Reading the interface of a minibinder for a DUF6134 family protein

The target, a DUF6134 family protein from Algoriphagus (possibly a single domain of it): MESLEETKFEINSLVDFWFFGRVHVDFLQKADYLNGQLNEASTVSNSNRGNFQTNVTWNGDHYEVDANTYKYENNEPINQPIYSSPARLYFEEPKHGDILLSENFGLVTTVVEDEPGVYSIEVNGNTNTFYYEEGVLQKVVLENSIKNYVIRRSDD

The starting 64-residue binder: FVNARRTARLYDKDDDKPKRPLRFRIRLIDDDDDEEDDDEEEEIISSLSPDELYEIYMSMLHQI

This is the structural model for those sequences.
Amino acid sequence: MESLEETKFEINSLVDFWFFGRVHVDFLQKADYLNGQLNEASTVSNSNRGNFQTNVTWNGDHYEVDANTYKYENNEPINQPIYSSPARLYFEEPKHGDILLSENFGLVTTVVEDEPGVYSIEVNGNTNTFYYEEGVLQKVVLENSIKNYVIRRSDD
Amino acid sequence: FVNARRTARLYDKDDDKPKRPLRFRIRLIDDDDDEEDDDEEEEIISSLSPDELYEIYMSMLHQI
């Protein structure tokens, strides 16, 4: 194939809560794929209490990583091509053993199929489980040392 | 009070506008079961200090 195929995935999260005044967080996660390979990934977190950003860019030889996210820093390059990431999983069911690059941490991890349609991903000590039915994402369960969350399809 | 939502978008090469976005609600849960509702989440939230609430949502947003 001589033509370029570009696909972009965006995950935007908006959180508002009260904490000595209003806290508003706008979290934007992007993954840009060229011919099936992750070319650029980023996360940007903007709030009235702080801003954080990660950038990961393929330079033709490796990924340059500049992660400065909440309580985490990483500048270790990734010396292999990557073909998937968490943002992509919102639209595409993975396979057991798929290699992912975390857009937020700039870390490589591996998909584990726990049972048909259920996939767990461990990144930076936390486990995220994606649930699919008939190839369609239904929910994501996020587990960490503080609390668990469910991200579930809205009925509108 | 907490309002937390996520939207997923996909853009293909010849498409200047995203396809219809996928929308999600983000809810705190107490146990490992799949059932949750507004009352359960509100009870969890009301049991947390302001510092705990801040840490919980900041940790969640930056988890993956």
């Amino acid at each position: 194939m001589e033509s370029l195929e570009e696909t972009k995935f965006e995950i935007n999260s908006l959180v508002d809560f009260w904490f000595f005044g209003r806290v508003h967080v706008d979290f934007l996660q992007k993954a840009d794929y060229l011919n099936g390979q992750l070319n650029e990934a980023s996360t940007v977190s903007n709030s009235n209490r702080g801003n954080f950003q990660t950038n990961v860019t393929w330079n033709g030889d490796h990924y340059e990583v500049d992660a400065n996210t909440y309580k985490y820093e990483n500048n270790e390059p990734i010396n292999q091509p990557i073909y998937s990431s968490p943002a992509r999983l919102y639209f595409e069911e993975p396979k057991h053993g798929d290699i992912l690059l975390s857009e937020n941490f700039g870390l490589v991890t591996t998909v584990v199929e726990d049972e048909p349609g259920v996939y767990s991903i461990e990144v930076n000590g936390n486990t995220n489980t994606f649930y699919y039915e008939e190839g369609v994402l239904q929910k994501v369960v996020l587990e960490n040392s503080i609390k668990n969350y469910v991200i579930r399809r809205s009925d509108d | 009070f907490v309002n937390a939502r996520r939207t997923a978008r996909l853009y293909d090469k010849d498409d200047d506008k995203p396809k219809r976005p996928l929308r999600f609600r983000i809810r705190l849960i107490d146990d490992d079961d799949d059932e949750e509702d507004d009352d359960e989440e509100e009870e969890i939230i009301s049991s947390l200090s302001p510092d705990e609430l801040y840490e919980i949502y900041m940790s969640m947003l930056h988890q993956i």

The binder's first strand pairs with the target edge from E6 to D16, and its second with the edge from N148 to S154. Its second helix and tail lie across target residues including F17, F27, Y70 and Y149. All structures and binding effects here are computed, not measured. Mutations always refer to the binder, and each candidate is compared with the running best, initially the starting design.

Problem: R23 and R27 pair through their backbones with target S154 and V150. What does R23G+R27I do?

Solution: Predicted binding is about the same. Both pairings survive, probably because backbone hydrogen bonds need no particular side chain.

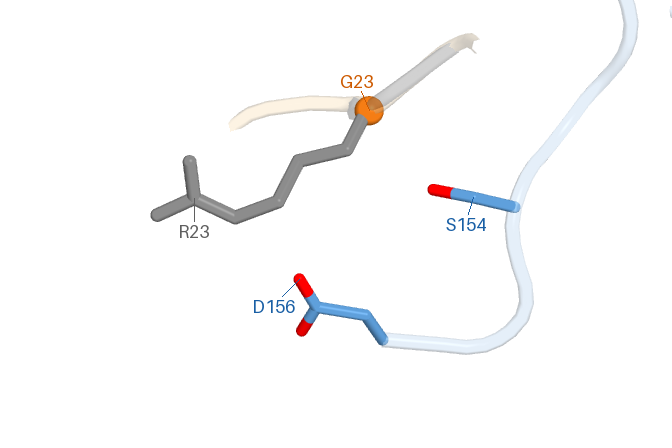
R23G near target S154 and D156, with the old side chain gray, the new one orange and target residues blue. These views use one predicted model apiece and draw its polar contacts as dashes; the text counts only contacts that most of the models share.

Problem: R5 pairs with the backbone of target L14, and E36 forms a salt bridge with target R152. How does R5S+E36D fare?

Solution: There is no clear predicted change. S5 keeps the pairing, while the shorter D36 touches target R152 without the bridge, which therefore seems dispensable.

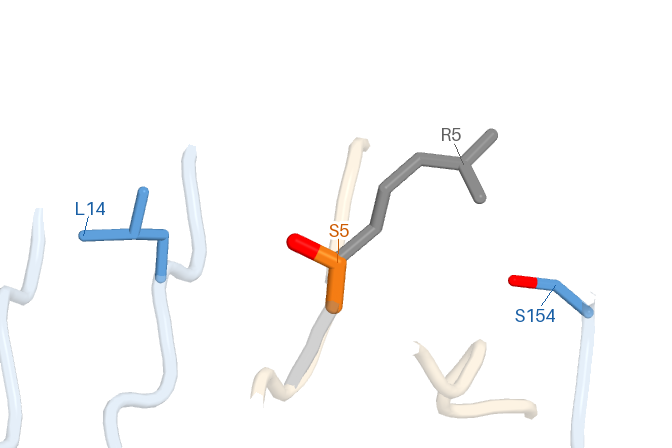
R5S with target L14 and S154.

Problem: F24 nestles among target Y90, L137, I151, R152 and R153, and R25 pairs with that R152. What follows from F24H+R25A?

Solution: The predicted loss is large, and no reliable bound arrangement emerges. Polar histidine may suit this largely hydrophobic pocket poorly, though R25A could contribute.

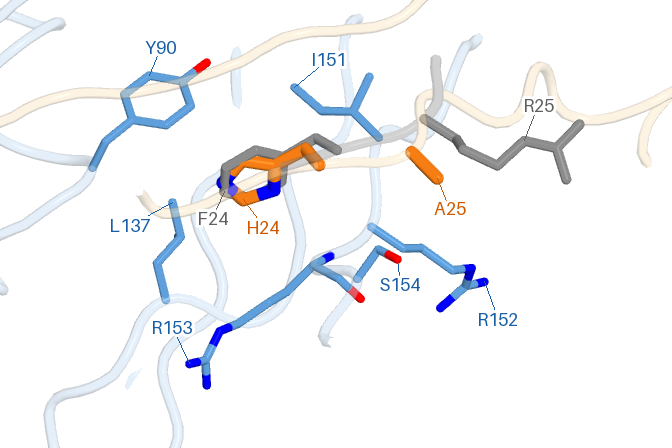
F24H+R25A with target Y90, L137, I151 and R152.

Problem: I44 grazes target K147, while I56 rests on target I146, K147 and Y149. Does I44E+I56Y matter?

Solution: Predicted binding holds level. Y56 adds contact with target N144 and a hydrogen bond to the target K147 backbone, but binder I29 loses its pairing with target N148, perhaps offsetting these.

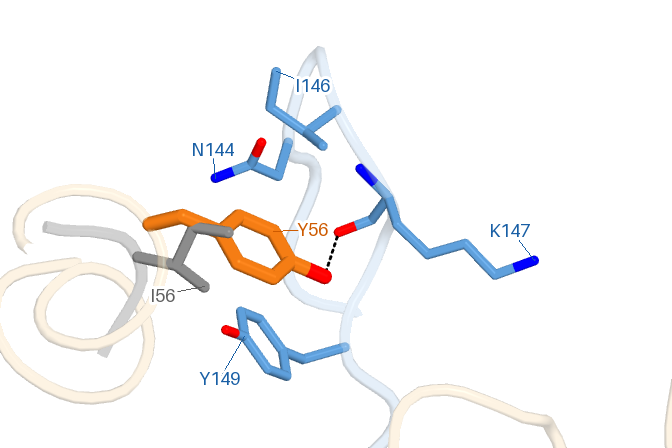
I56Y with target N144, I146, K147 and Y149.

Problem: A8 sits against target Y90 and F91, and L28 against target K147 and Y149. What about A8M+L28V?

Solution: This candidate is predicted to bind worse. V28 keeps the same partners, and M8 also reaches target I11. Methionine may crowd a space that fits alanine.

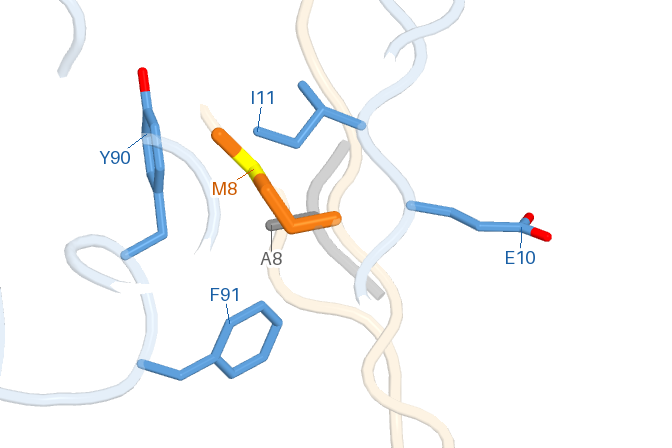
A8M with target I11, Y90 and F91.

Problem: L22 touches target F91, and F24 occupies the pocket by target Y90 and L137. What does L22F+F24W bring?

Solution: It brings a predicted loss. F22 adds target R153 and W24 keeps its neighbors, but binder L53 and L61 lose target F17 and F27. The bigger rings may shift the binder.

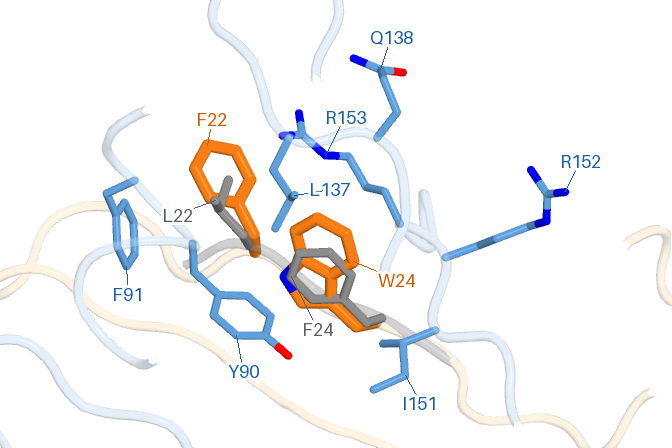
L22F+F24W with target Y90, F91, L137 and R153.

Problem: R5 pairs with target L14, and A8 faces target Y90 and F91. How does R5M+A8Y compare?

Solution: It is predicted to bind far worse. M5 stays paired. Y8 reaches target I11 and hydrogen-bonds to target Y90, while binder R6 loses both partners, suggesting that the ring displaces it.

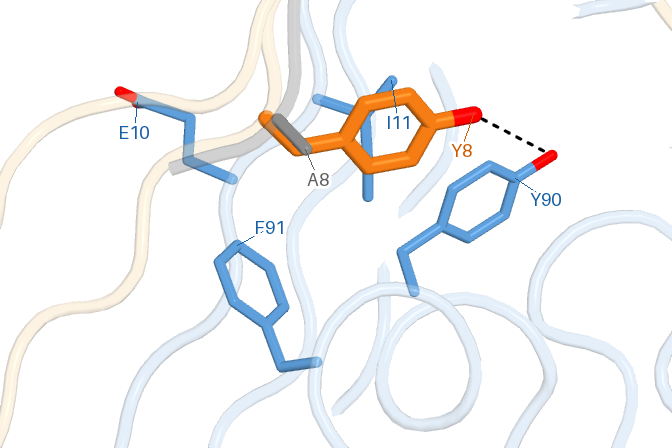
A8Y with target I11, Y90 and F91.

Problem: A8 abuts target Y90 and F91, and I44 only brushes target K147. What happens with A8L+I44K?

Solution: A large predicted loss follows. L8 reaches target I11, and K44 has no lasting contact. Every enlargement of A8 has accompanied a loss, which points to crowding, although none is tested alone.

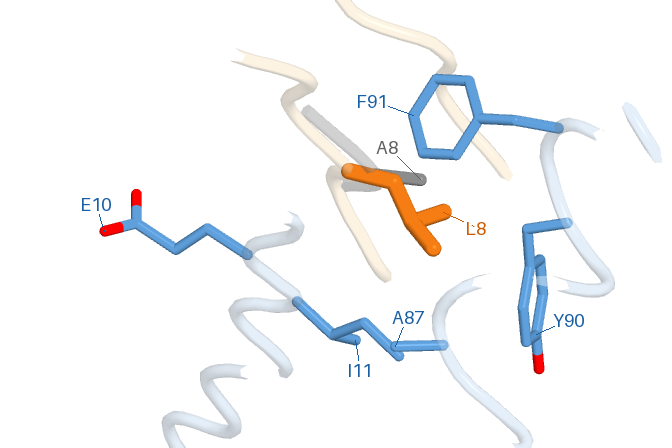
A8L with target I11, Y90 and F91.

Problem: Y11 lies over target K8 and E10, and Y54 against target F19 and R49. What is the effect of Y11W+Y54G?

Solution: The prediction hardly moves. W11 keeps the same contacts, while G54 only skims target V23 and R49. The ring at 54 appears nonessential.

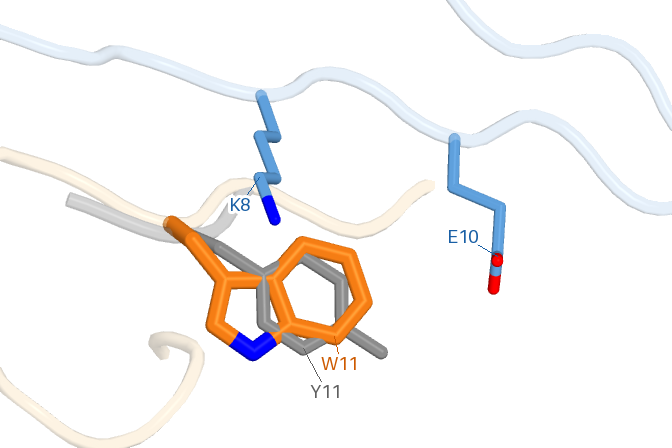
Y11W with target K8 and E10.

Problem: N3 pairs with target D16, and S59 lightly touches target Y70, N144 and I146. How does N3T+S59D do?

Solution: It gives a predicted gain and becomes the running best, so both mutations carry forward. T3 stays paired, and D59 also grazes target K71. Threonine's preference for strands or aspartate's attraction to lysine may help, but the contacts do not settle it.

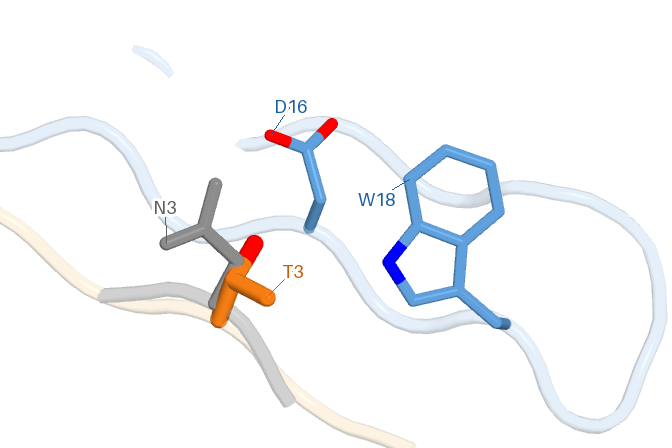
N3T with target D16 and W18.

Problem: R5 pairs with target L14, and Y54 now touches target F17 and R49. What does R5W+Y54F change?

Solution: Predicted binding is essentially unchanged. W5 stays paired and F54 adds target V23. Position 5 apparently contributes mainly backbone, and the hydroxyl at 54 seems unnecessary.

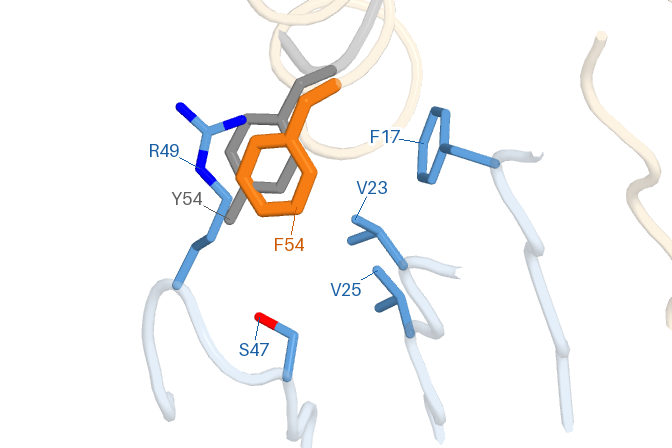
Y54F with target F17, V23 and R49.

Problem: R23 bonds through its backbone to target S154 and touches target D156, while D33 has no stable partner. What comes of R23H+D33G?

Solution: The predicted effect is neutral. H23 loses target D156 but keeps the backbone bonds, which likely matter more. G33 also lacks a steady contact.

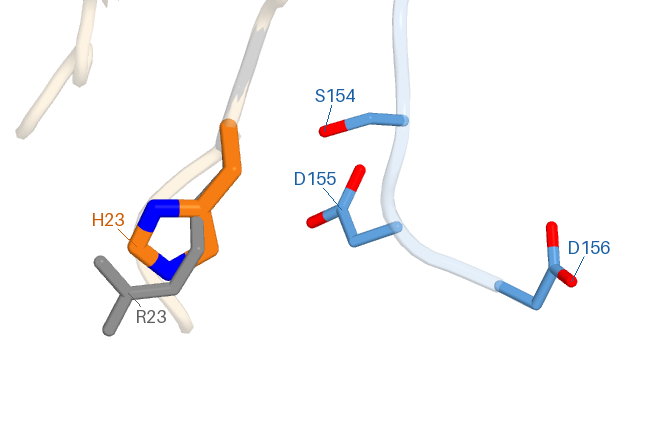
R23H with target S154 and D156.

Problem: Y11 covers target K8 and E10, and L61 meets target V15, V25 and F27. How does Y11L+L61F fare?

Solution: The pair is predicted to bind worse. L11 keeps its partners, while F61 trades target V25 for the polar S13. The rigid ring may fit less well, or the aromatic at 11 may be missed.

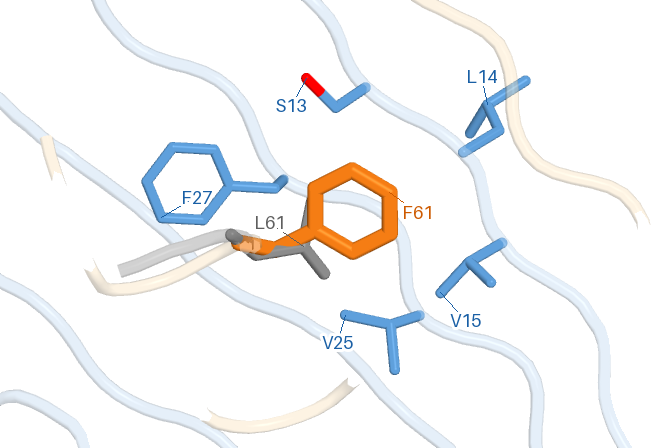
L61F with target S13, V15, V25 and F27.

Problem: L28 contacts target K147 and Y149, and P50 rests on target F19. What does L28V+P50G do?

Solution: It is predicted to bind better, and both mutations join the running best. V28 keeps its partners and G50 makes only glancing contacts, while binder D31 and D34 gain bonds to target N148 and K139. Valine may favor the strand, or glycine may let the helix settle. The result also casts suspicion on A8M in the earlier A8M+L28V loss.

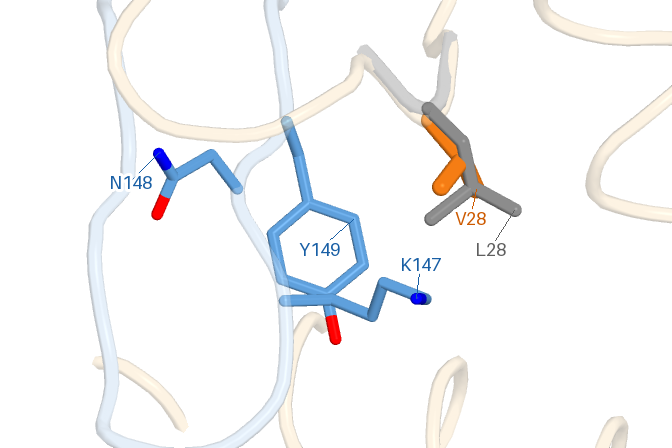
L28V with target K147, N148 and Y149.

Problem: I29 lies along target N148 to V150, and Q63 hydrogen-bonds to target N126, T127, E143 and N144. What about I29L+Q63N?

Solution: The result is a predicted loss. L29 keeps its contacts. N63 gains a bond to target N128 but loses those to target T127, E143 and N144, probably because it is shorter.

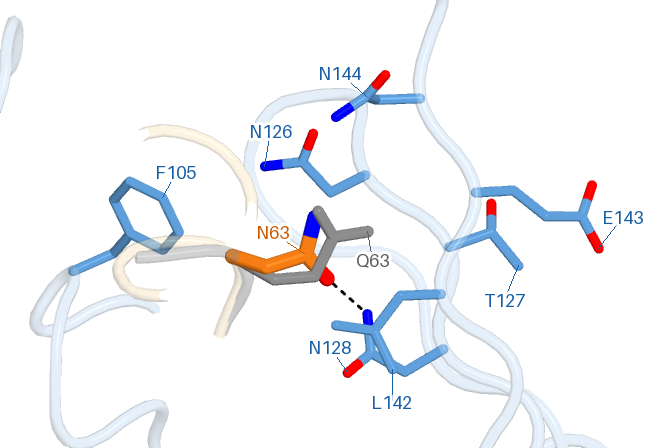
Q63N with target N126, T127, N128, E143 and N144.

Problem: L48 has no steady partner, and G50 skims target F17, F19 and R49. How does L48Y+G50S compare?

Solution: It is predicted to bind worse, although Y48 and S50 hydrogen-bond to target K147 and R49, respectively. Binder D31 loses its bond to target N148. Exposed hydrogen bonds may add little, and glycine's flexibility may matter more.

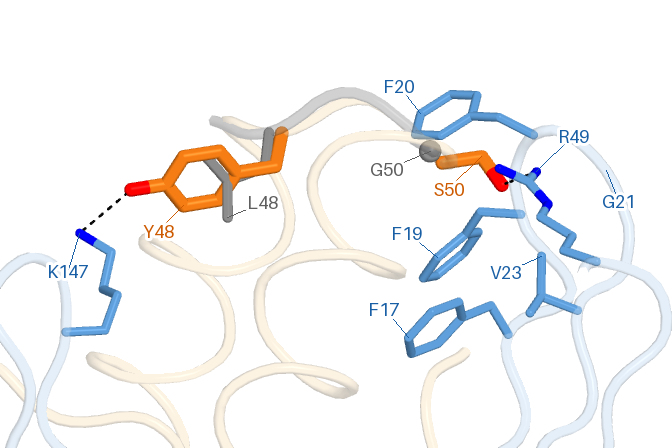
L48Y+G50S with target F17, F19, R49 and K147.

Problem: G50 lightly touches target F17, F19 and R49, and Q63 bonds to the target around N126 and N144. What follows from G50S+Q63N?

Solution: Predicted binding is far worse. S50 makes only faint contacts, and N63 merely rests on target N126, its hydrogen bonds gone. Each mutation has appeared in another losing pair, so both may contribute.

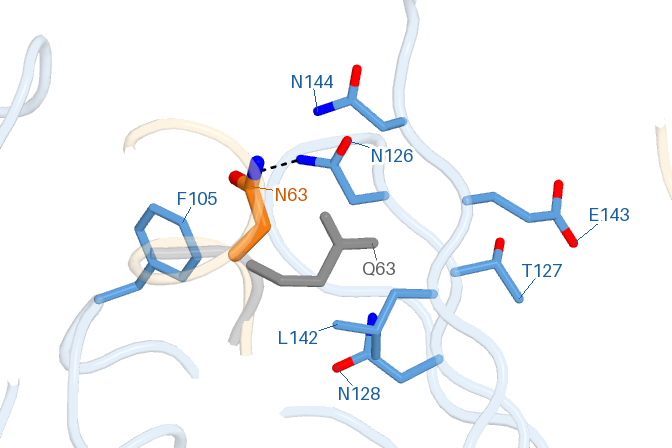
Q63N with target N126, T127, E143 and N144.

The overall best carries N3T+L28V+P50G+S59D and is predicted to bind far better than the start, with a confidently modelled interface: FVTARRTARLYDKDDDKPKRPLRFRIRVIDDDDDEEDDDEEEEIISSLSGDELYEIYMDMLHQI

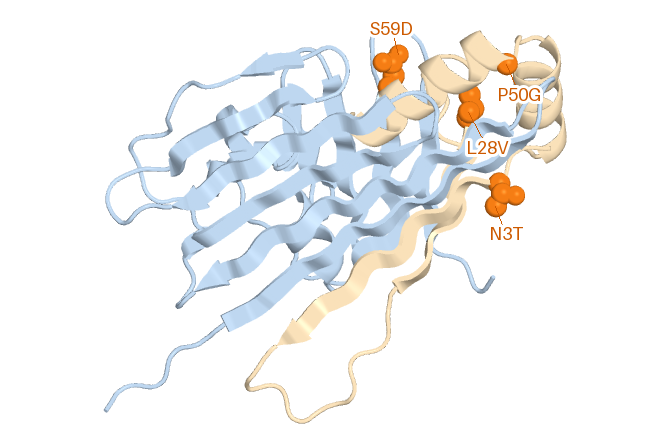
The final complex, with the target pale blue, the binder pale orange and side chains that differ from the start as orange spheres.

The predictions favor a binder that pairs with both target strand edges, where positions such as binder 5, 23 and 27 accept varied side chains. Near target Y90 and F91, they favor a small alanine at binder 8, leucine at 22 and phenylalanine at 24. In the helix and tail, they favor leucine at 61 against target V15, V25 and F27, and glutamine at 63, long enough to link target N126 and N144.

The predicted gains come with T3 plus D59, and V28 plus G50, though paired mutations leave individual credit uncertain. The changes to avoid, on the same paired evidence, are bulk at 8, histidine or tryptophan at 24, a ring at 61, serine replacing glycine at 50 and a shortened side chain at 63.